# A nanobody against a response regulator receiver protein

A lysine projects from a surface loop of the target, holding a positive charge at the end of a long, flexible arm. The target is a response regulator receiver protein from Gammaproteobacteria, possibly a single domain of it, and the binder is a nanobody. All structures and binding effects described here are evaluated in silico, with none measured.

Target sequence: MARILLIEDSPTDRAVFTQWLERGGHQVIFATNAEDGLELARKQLPDLVLMDVVLPGMSGFQATRALTRDGTTNKIPVLIVSTKSMETDRAWAMRQGAVDYVVKPPREEDLMARINQLVGAA

Starting nanobody: QVQLVETGGGLVQAGGSLRLSCAASGRTRPFLHMAWFRQAPGTEREFVALIRVAGITEYADSVKGRFVISRDNDKNMAYLQMNSLKSEDTAIYYCGASERNYLEDIGDTSEYDYWGQGTQVTVSS

Predicted complex (target, then binder):
């Protein structure tokens, strides 16, 4: 299965997404802020980054841009999961290099199908 | 090993239609970007259309409204539906793919990691 970096500062969302990912047979690496998440991405080279937009300090949009413009991490898909639901938010995410954008709260089956498509089914 | 194979080229009269297919093999996950380029004799390979893994498309101005790019991520396929074909559409059409999240210049062939061998499209008057 895949190694997934979850960048999420909400303890509730982190617990839910971790449970879903582990039930799906994935390993979870997590960070509670973007800066730590970027370092983990470079060092651990996960198969996918699940990125919250609203983070302390650097935003998930800024972190996505940093990942997609860094030659070390620019082949790791970044899926954004965010409470922001406007089309302009989705468009901005895509311009930063996110491969997909999911509005919170997602349904488990929907989120997991998207993740499995991006990392390849085991 | 990753391979891209184009099919669907051929000879067609002006005003006609063709559908090109690009099959990717040797890879389990979809490419983040798939694109069609074309090259006429004596020219450089030029951008035609791009489709991102989430389905967002971009087109060269010369084909907007006539060509439609699509993909099937489960089958690792990309397609180019070419309608209202003109003699200037005559070219070898190449499928390209990139593993990168972000392409600095979608028309720059160096942004793409894999290429097919090409399929000839000839539009007769």
């Amino acid at each position: 299965m895949a190694r997934i970096l979850l960048i999420e500062d909400s303890p509730t969302d982190r617990a839910v997404f971790t449970q879903w990912l582990e039930r799906g047979g994935h390993q979870v690496i997590f960070a509670t802020n973007a800066e730590d998440g970027l370092e983990l991405a470079r060092k651990q080279l996960p198969d996918l980054v699940l990125m919250d937009v609203v983070l302390p300090g650097m935003s998930g949009f800024q972190a996505t841009r940093a990942l997609t413009r860094d030659g070390t991490t620019n082949k790791i898909p970044v899926l954004i999961v965010s409470t922001k639901s406007m089309e302009t938010d989705r468009a901005w995410a895509m311009r930063q290099g996110a491969v997909d954008y999911v509005v919170k709260p997602p349904r488990e089956e929907d989120l997991m199908a998207r993740i499995n498509q991006l990392v390849g089914a085991a | 090993q990753v391979q891209l194979v184009e099919t669907g080229g051929g000879l067609v009269q002006a005003g006609g239609s063709l559908r090109l297919s690009c099959a990717a093999s040797g890879r389990t996950r979809p490419f983040l970007h798939m694109a069609w380029f074309r090259q006429a004799p004596g020219t450089e390979r030029e951008f035609v259309a791009l489709i991102r893994v989430a389905g967002i498309t971009e087109y060269a101005d010369s084909v907007k409204g006539r060509f439609v790019i699509s993909r099937d991520n489960d089958k690792n396929m990309a397609y180019l539906q070419m309608n209202s074909l003109k003699s200037e559409d005559t070219a070898i059409y190449y499928c390209g793919a990139s593993e990168r999240n972000y392409l600095e210049d979608i028309g720059d062939t160096s942004e793409y990691d894999y290429w097919g061998q090409g399929t000839q499209v000839t539009v007769s008057s």

Numbering is sequential along each chain and follows no antibody scheme. Each mutant is built on the baseline, the best design so far, and compared with it. The first baseline is the starting nanobody, which has no reliable modelled placement on the target.

## CDR1 and the target's C-terminal end

In the presence of p.Thr28Lys, predicted binding to the target appears enhanced. The swap puts a long, positively charged side chain in place of a short polar one in CDR1. The binder now settles into a defined position, but its Lys28 makes no consistent contact with the target, so the contacts leave the gain unexplained. This mutant becomes the baseline.

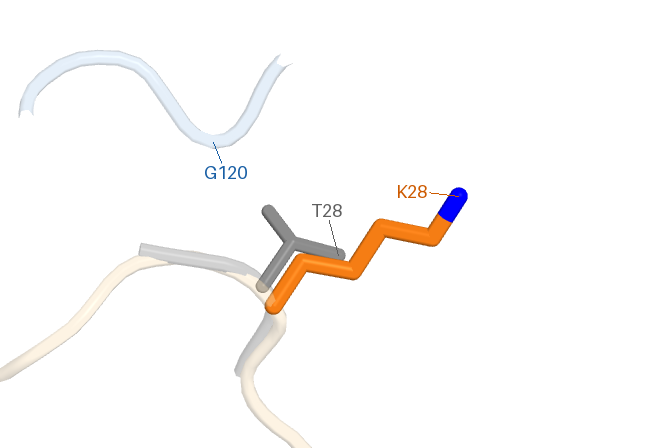
The p.Thr28Lys swap near target Gly120, with the old side chain gray, the new one orange and target residues blue. Throughout, dashed lines are the polar contacts of just the one model drawn; the discussion ignores those that don't recur across predictions.

## CDR3 and the loop around target Lys75

Modelled engagement of the target by the p.Asn101Pro variant wanes sharply. In the baseline, Asn101 of CDR3 rests against target Thr68 and Asn74. It makes a backbone-to-backbone hydrogen bond with Asn74 and also bonds to the backbone of target Ile76. Proline has neither a backbone NH nor a polar side chain, which may be why the mutant finds no dependable position. Asn101 stays.

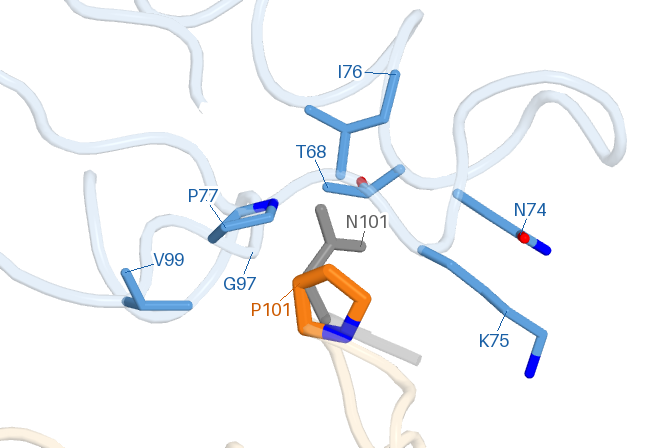
The p.Asn101Pro swap, with target Thr68, Asn74, Lys75 and Ile76.

Carrying p.Asn101Ile, the binder forms an interaction that is predicted to be far weaker than the baseline's. Again the model cannot place it reliably. Isoleucine keeps the backbone NH, so the likelier problems here are the missing side-chain amide and a bulky, branched group close to the target loop. The swap is dropped.

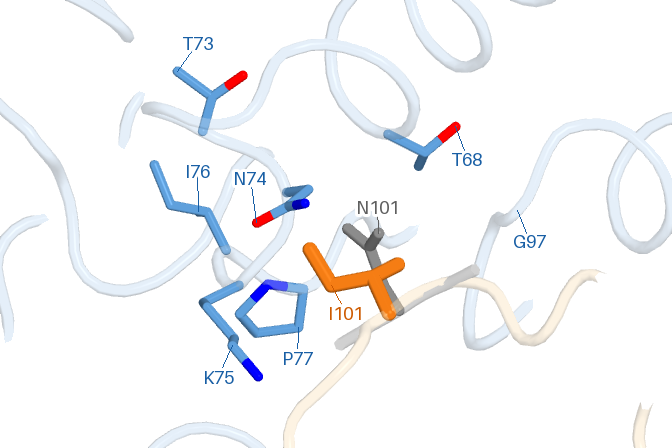
The p.Asn101Ile swap, with target Thr68, Asn74 and Ile76.

With p.Arg100Tyr/p.Tyr102Arg, computed binding appears greatly enhanced. The binder's Arg100 lies against target Asn74, whereas Tyr100 covers both Asn74 and Lys75. Its Tyr102 rests on target Arg69, whereas Arg102 adds Thr68 and a hydrogen bond to the backbone of Arg95, though it brings a like charge close to Arg69.

CDR1 shifts too. Arg29 bonds to the backbone of target Met1, Pro30 moves from target Gln117 to Val119 and Gly120, and Leu32 leaves target Val99. This mutant alone cannot divide the credit between its two CDR3 swaps, and both enter the baseline.

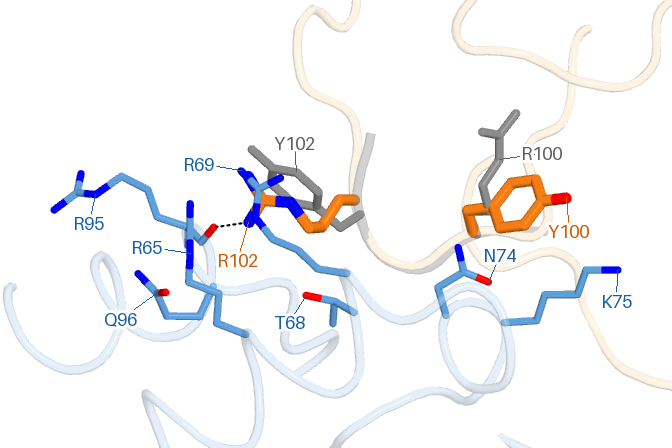
The p.Arg100Tyr/p.Tyr102Arg swaps, with target Thr68, Arg69, Asn74, Lys75 and Arg95.

Predicted engagement by the p.Glu99Phe variant falls steeply. The binder's Glu99, in CDR3, lies against target Lys75 and forms a salt bridge with it. Phenylalanine offers bulk without a countercharge, and the binder no longer has a well-defined placement. The charge pair probably helps anchor CDR3, and Glu99 is retained.

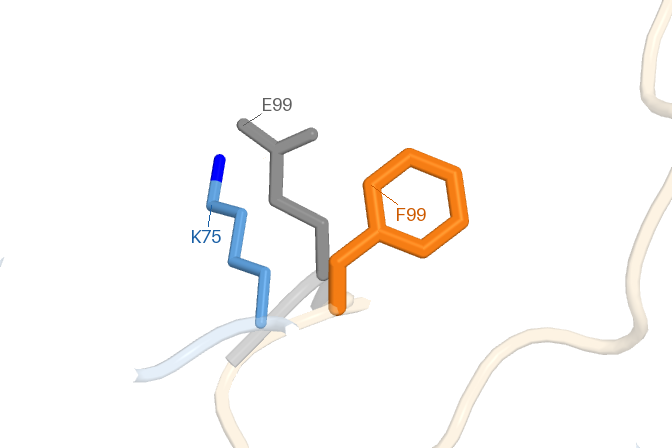
The p.Glu99Phe swap beside target Lys75.

Carrying p.Arg102Tyr, the binder is expected to interact more weakly than the baseline. This reverses one half of the double swap. Tyr102 rests on target Arg69 and Gly97 but gives up Thr68 and the bond to the Arg95 backbone. Elsewhere, the binder's Asn101 gains contact with target Asn74, while its Val53 loses a hydrogen bond to target Gln117 and its framework Asp74 leaves target Ala121.

Relieving the like-charge pairing with Arg69 is evidently not enough, and reaching target Arg95 may matter more. The baseline keeps Arg102.

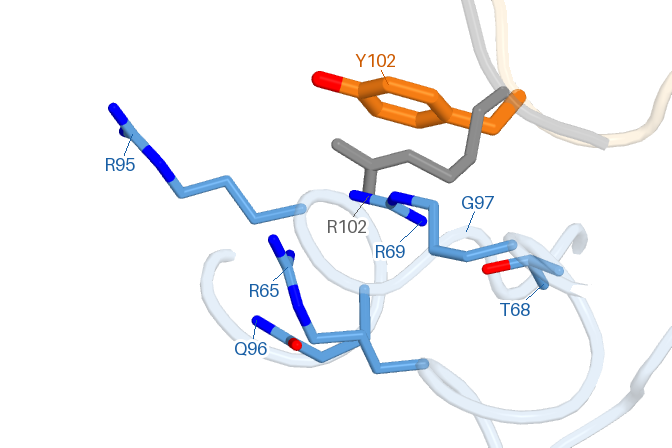
The p.Arg102Tyr swap, with target Thr68, Arg69, Arg95 and Gly97.

In the presence of p.Tyr100Arg, modelled binding appears greatly diminished. This reverses the other half. Where the binder's Tyr100 sits firmly on target Asn74 and Lys75, arginine only grazes them, perhaps because its charge is unwelcome beside the lysine. The binder's Arg29 also loses its salt bridge to target Asp47 and its bonds to the backbones of Met1 and Val119, bonding to the Lys75 backbone instead.

Tyr100 stays. The two reversals suggest that both swaps contribute, with the larger share from position 100.

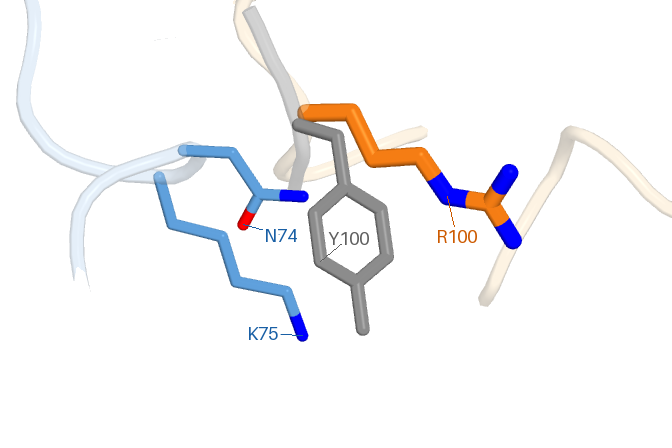
The p.Tyr100Arg swap, with target Asn74 and Lys75.

## The CDR1 and CDR3 contact patches

Computed engagement by the p.Lys28Asn variant wanes. In this baseline, the binder's Lys28 lies against Ala122 at the target's C terminus. Asparagine just brushes that residue and target Val119, and the binder's Val53 loses its backbone hydrogen bond to target Gln117. Threonine and asparagine are both short and neutral, so length or charge may be what favors lysine, which is kept.

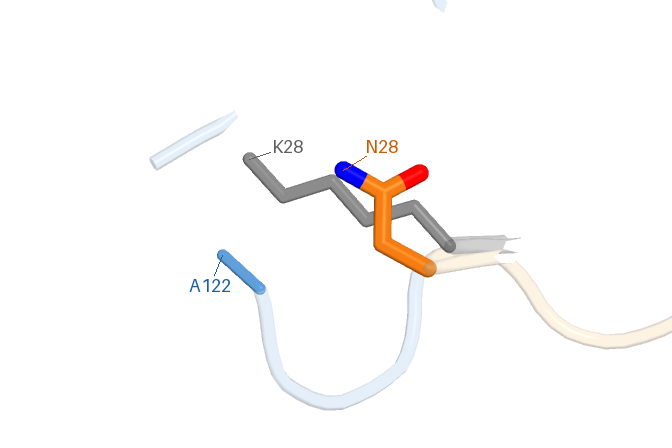
The p.Lys28Asn swap near target Ala122.

Carrying p.Tyr100Phe, the binder forms a much weaker predicted interaction than the baseline. Only a hydroxyl is removed, and the ring still sits on target Asn74 and Lys75. The losses appear in CDR1, where Arg29 gives up its bonds to the backbones of target Met1 and Val119, and Pro30 leaves Val119. The hydroxyl may suit these polar surroundings, but the local contacts do not account for so large a drop. Tyrosine remains.

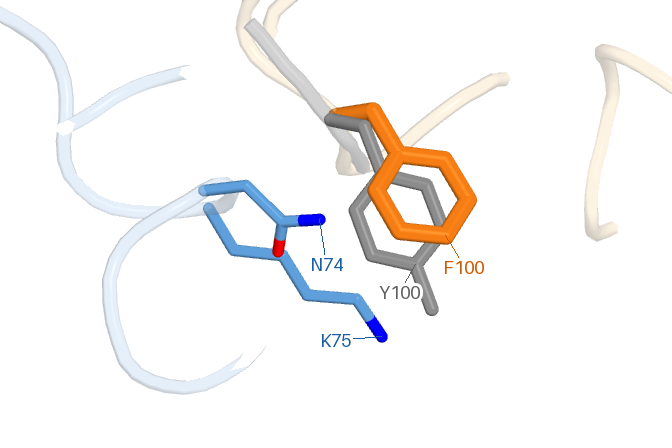
The p.Tyr100Phe swap, with target Asn74 and Lys75.

With p.Asn101His, predicted binding appears severely diminished. The baseline's Asn101 touches target Thr68 and hydrogen bonds to the backbones of Asn74 and Ile76, while the mutant cannot be docked with confidence. Histidine can also form hydrogen bonds, so polarity alone seems insufficient, and its ring may be too large or wrongly shaped. The baseline is unchanged.

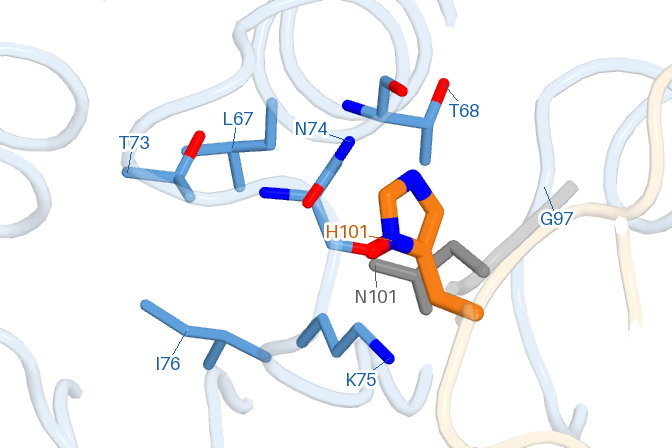
The p.Asn101His swap, with target Thr68, Asn74 and Ile76.

## CDR2 and the surface around target Gln117

Modelled engagement by the p.Val53Tyr variant intensifies. Val53 of CDR2 rests on target Val99 and Leu118 and bonds through its backbone to Gln117. Tyrosine keeps both hydrophobic neighbors, lies along Gln117 and hydrogen bonds to it. A broad ring with a polar tip plausibly suits this mixed surface.

The binder's Pro30 and Leu32 regain target Gln117 and Val99, respectively, and its Arg52 bonds to the backbone of target Met94. Its Arg29 lets go of the Asp47 salt bridge and the Met1 and Val119 backbone bonds, so those appear dispensable. Tyr53 joins the baseline.

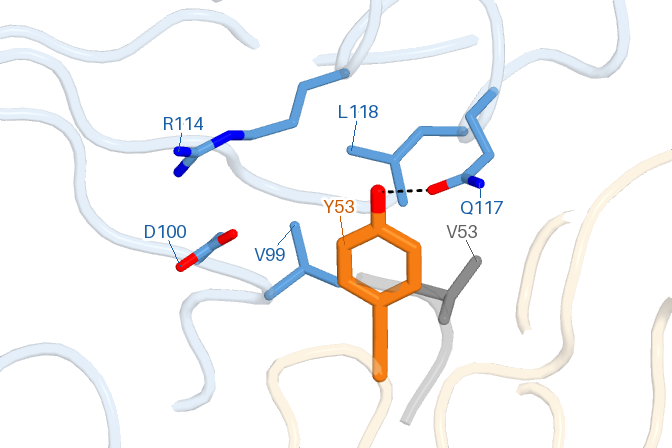
The p.Val53Tyr swap, with target Val99, Gln117 and Leu118.

Carrying p.Arg52Leu/p.Tyr53Gln, the binder is predicted to interact far more weakly than the baseline. Its Arg52 normally rests on target Met94 and bonds to the backbones of Met94 and Ala98, bonds that a leucine side chain cannot make. Glutamine at 53 removes the ring that covers target Val99, Gln117 and Leu118. No reliable placement results, and either swap or both could be responsible. Neither is kept.

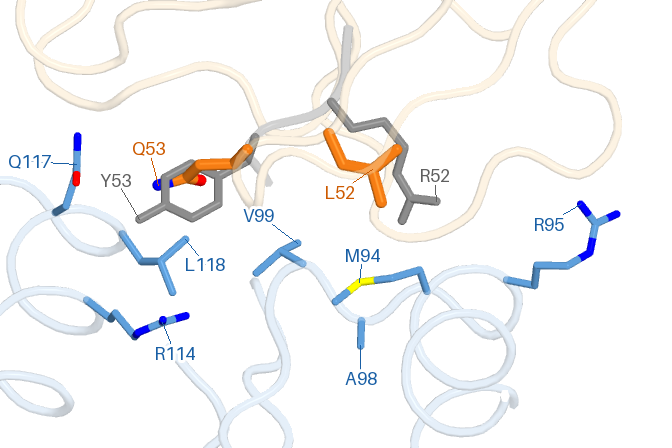
The p.Arg52Leu/p.Tyr53Gln swaps, with target Met94, Ala98, Val99, Gln117 and Leu118.

## The target's helices and the loop between them

In the presence of p.Arg102Trp, computed binding appears enhanced. The binder's Arg102 bonds to the backbone of target Arg95 but sits near the like charge of Arg69. Tryptophan gives up the bond and lies against both arginines. Its large, neutral ring is well suited to arginine side chains, and it seems to combine tyrosine's lack of repulsion with arginine's reach to Arg95. Trp102 is carried forward.

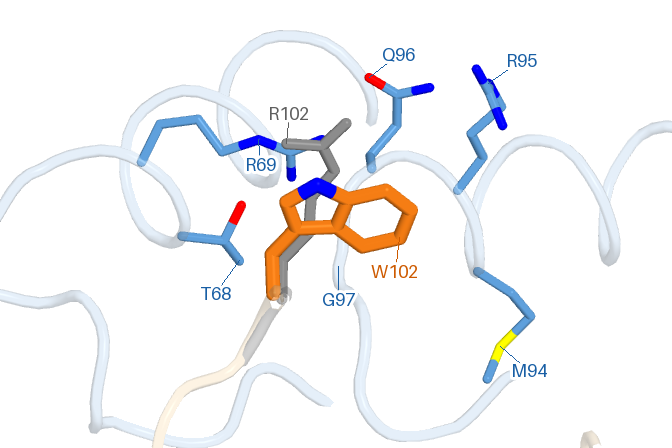
The p.Arg102Trp swap, with target Arg69 and Arg95.

Predicted engagement by the p.Arg29Tyr variant drops markedly. Arg29 of CDR1 lies across target Leu118 and Val119, while tyrosine holds only Leu118. The binder's Lys28, Arg52 and Ala54 also lose their packing against target Gly120, Met94 and Asp100, respectively. A new bond from its Asn101 to the backbone of target Asn74 does not compensate. A flexible side chain may follow this helix end better than a rigid ring, and Arg29 stays.

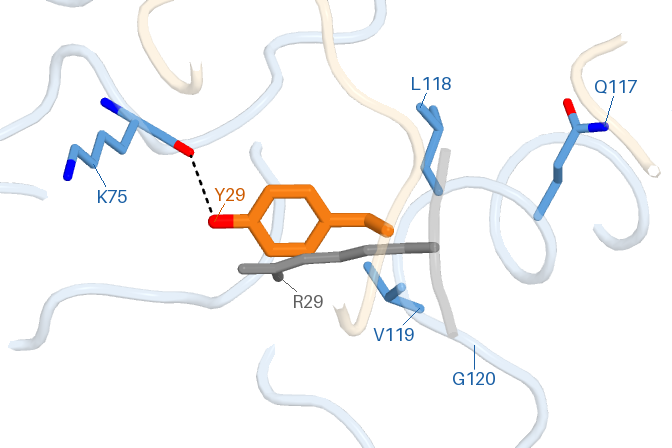
The p.Arg29Tyr swap, with target Leu118, Val119 and Gly120.

Carrying p.Asn101Val, the binder forms a weaker modelled interaction than the baseline. Valine fits against target Thr68, Asn74, Lys75 and Ile76 and preserves the backbone-to-backbone bond with Asn74. It lacks asparagine's bonds to the backbones of Lys75 and Ile76. Its small size probably lets the binder stay in place, but nonpolar contact seems a poor substitute for those bonds. The swap is not adopted.

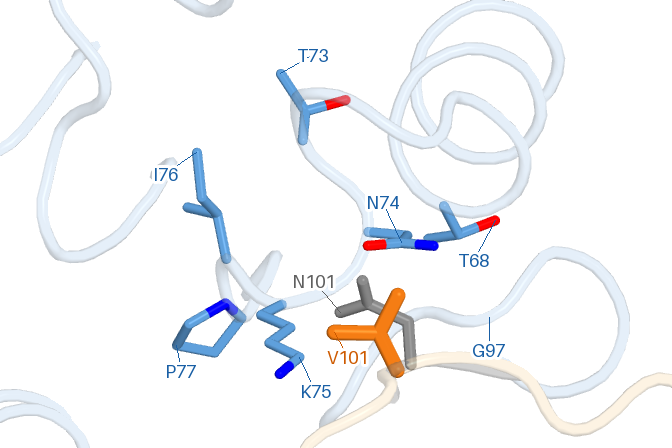
The p.Asn101Val swap, with target Thr68, Asn74, Lys75 and Ile76.

With p.Asn101Leu, predicted binding appears strongly diminished. Leucine resembles asparagine in outline but is bulkier, and its side chain cannot bond to the backbones of target Lys75 and Ile76. The model finds no settled position for the binder. Together with the other swaps here, this points to a tight space that needs a small hydrogen-bonding group. Asn101 is retained.

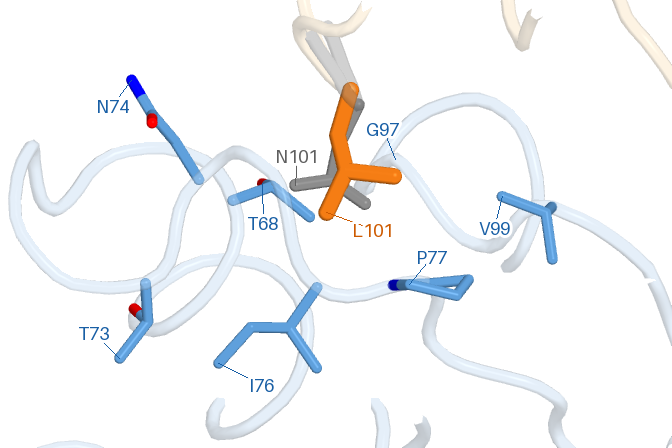
The p.Asn101Leu swap, with target Thr68, Asn74 and Ile76.

## The patch at target Val99 and Leu118

Computed engagement by the p.Tyr53Arg variant wanes steeply. In this baseline, the binder's Tyr53 covers target Val99, Asp100, Gln117 and Leu118 and hydrogen bonds to Gln117. Arginine might in principle pair with Asp100, yet the mutant has no dependable placement. A charged, flexible chain probably sits poorly on the hydrophobic part of the patch. Tyr53 stays.

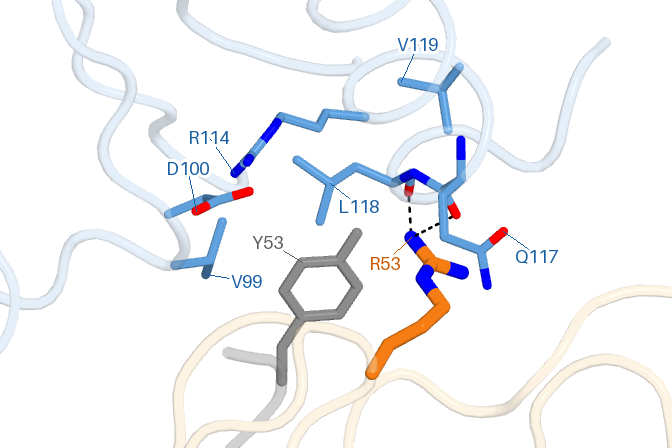
The p.Tyr53Arg swap, with target Val99, Asp100, Gln117 and Leu118.

Carrying p.Tyr53Leu, the binder is expected to interact much more weakly than the baseline. Leucine is hydrophobic but lacks the flat ring and hydroxyl that tyrosine offers to the surface around target Gln117, and its placement is again uncertain. Since the smaller valine holds a position in earlier baselines, shape may matter as much as hydrophobicity. The swap is discarded.

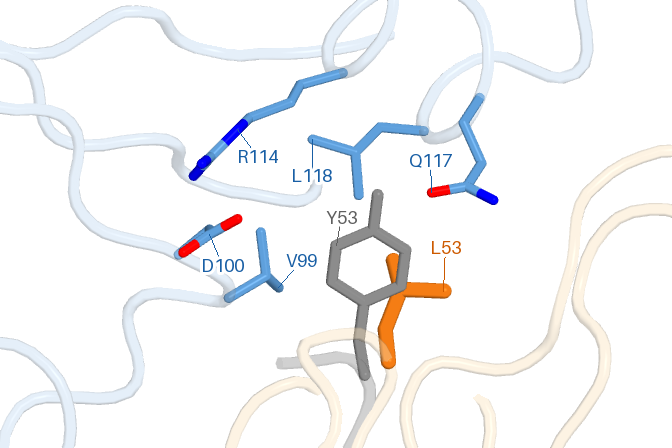
The p.Tyr53Leu swap, with target Val99, Gln117 and Leu118.

## The whole interface

The best design overall is p.Thr28Lys/p.Val53Tyr/p.Arg100Tyr/p.Tyr102Trp. It has a confidently modelled interface and is predicted to bind far better than the starting nanobody.

Final nanobody: QVQLVETGGGLVQAGGSLRLSCAASGRKRPFLHMAWFRQAPGTEREFVALIRYAGITEYADSVKGRFVISRDNDKNMAYLQMNSLKSEDTAIYYCGASEYNWLEDIGDTSEYDYWGQGTQVTVSS

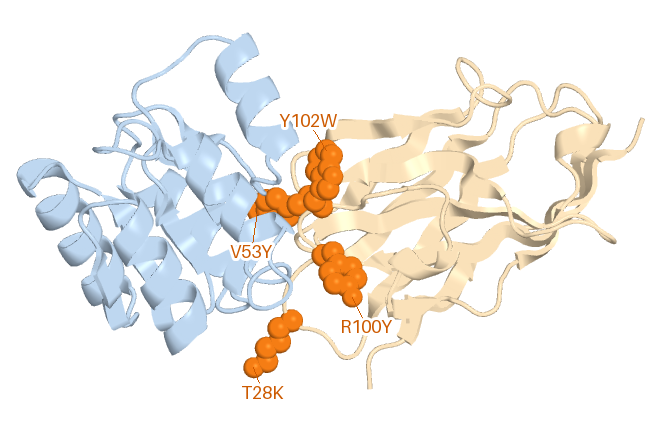
The final complex, with the target pale blue, the binder pale orange and the side chains that differ from the start as orange spheres.

In the binder's CDR3, the predictions favor an acid at 99 facing target Lys75, which the binder's Asp113 also meets in a salt bridge. They favor tyrosine at 100 over target Asn74 and Lys75, a compact asparagine at 101 bonding to the backbone of that loop, and tryptophan at 102 against target Arg69 and Arg95.

In CDR2, they favor tyrosine at 53, covering target Val99 and Leu118 and bonding to Gln117. The binder's Arg52 bonds to the backbones of target Met94 and Ala98, though its contribution is never tested alone. In CDR1, they favor long, basic side chains at 28 and 29, lying along target Leu118 to Gly120.

The predictions argue against any of the tested replacements for the binder's Asn101, especially proline and the bulkier ones. They also disfavor phenylalanine at 99, arginine or phenylalanine at 100, arginine or leucine at 53, tyrosine at 29, and short neutral side chains at 28.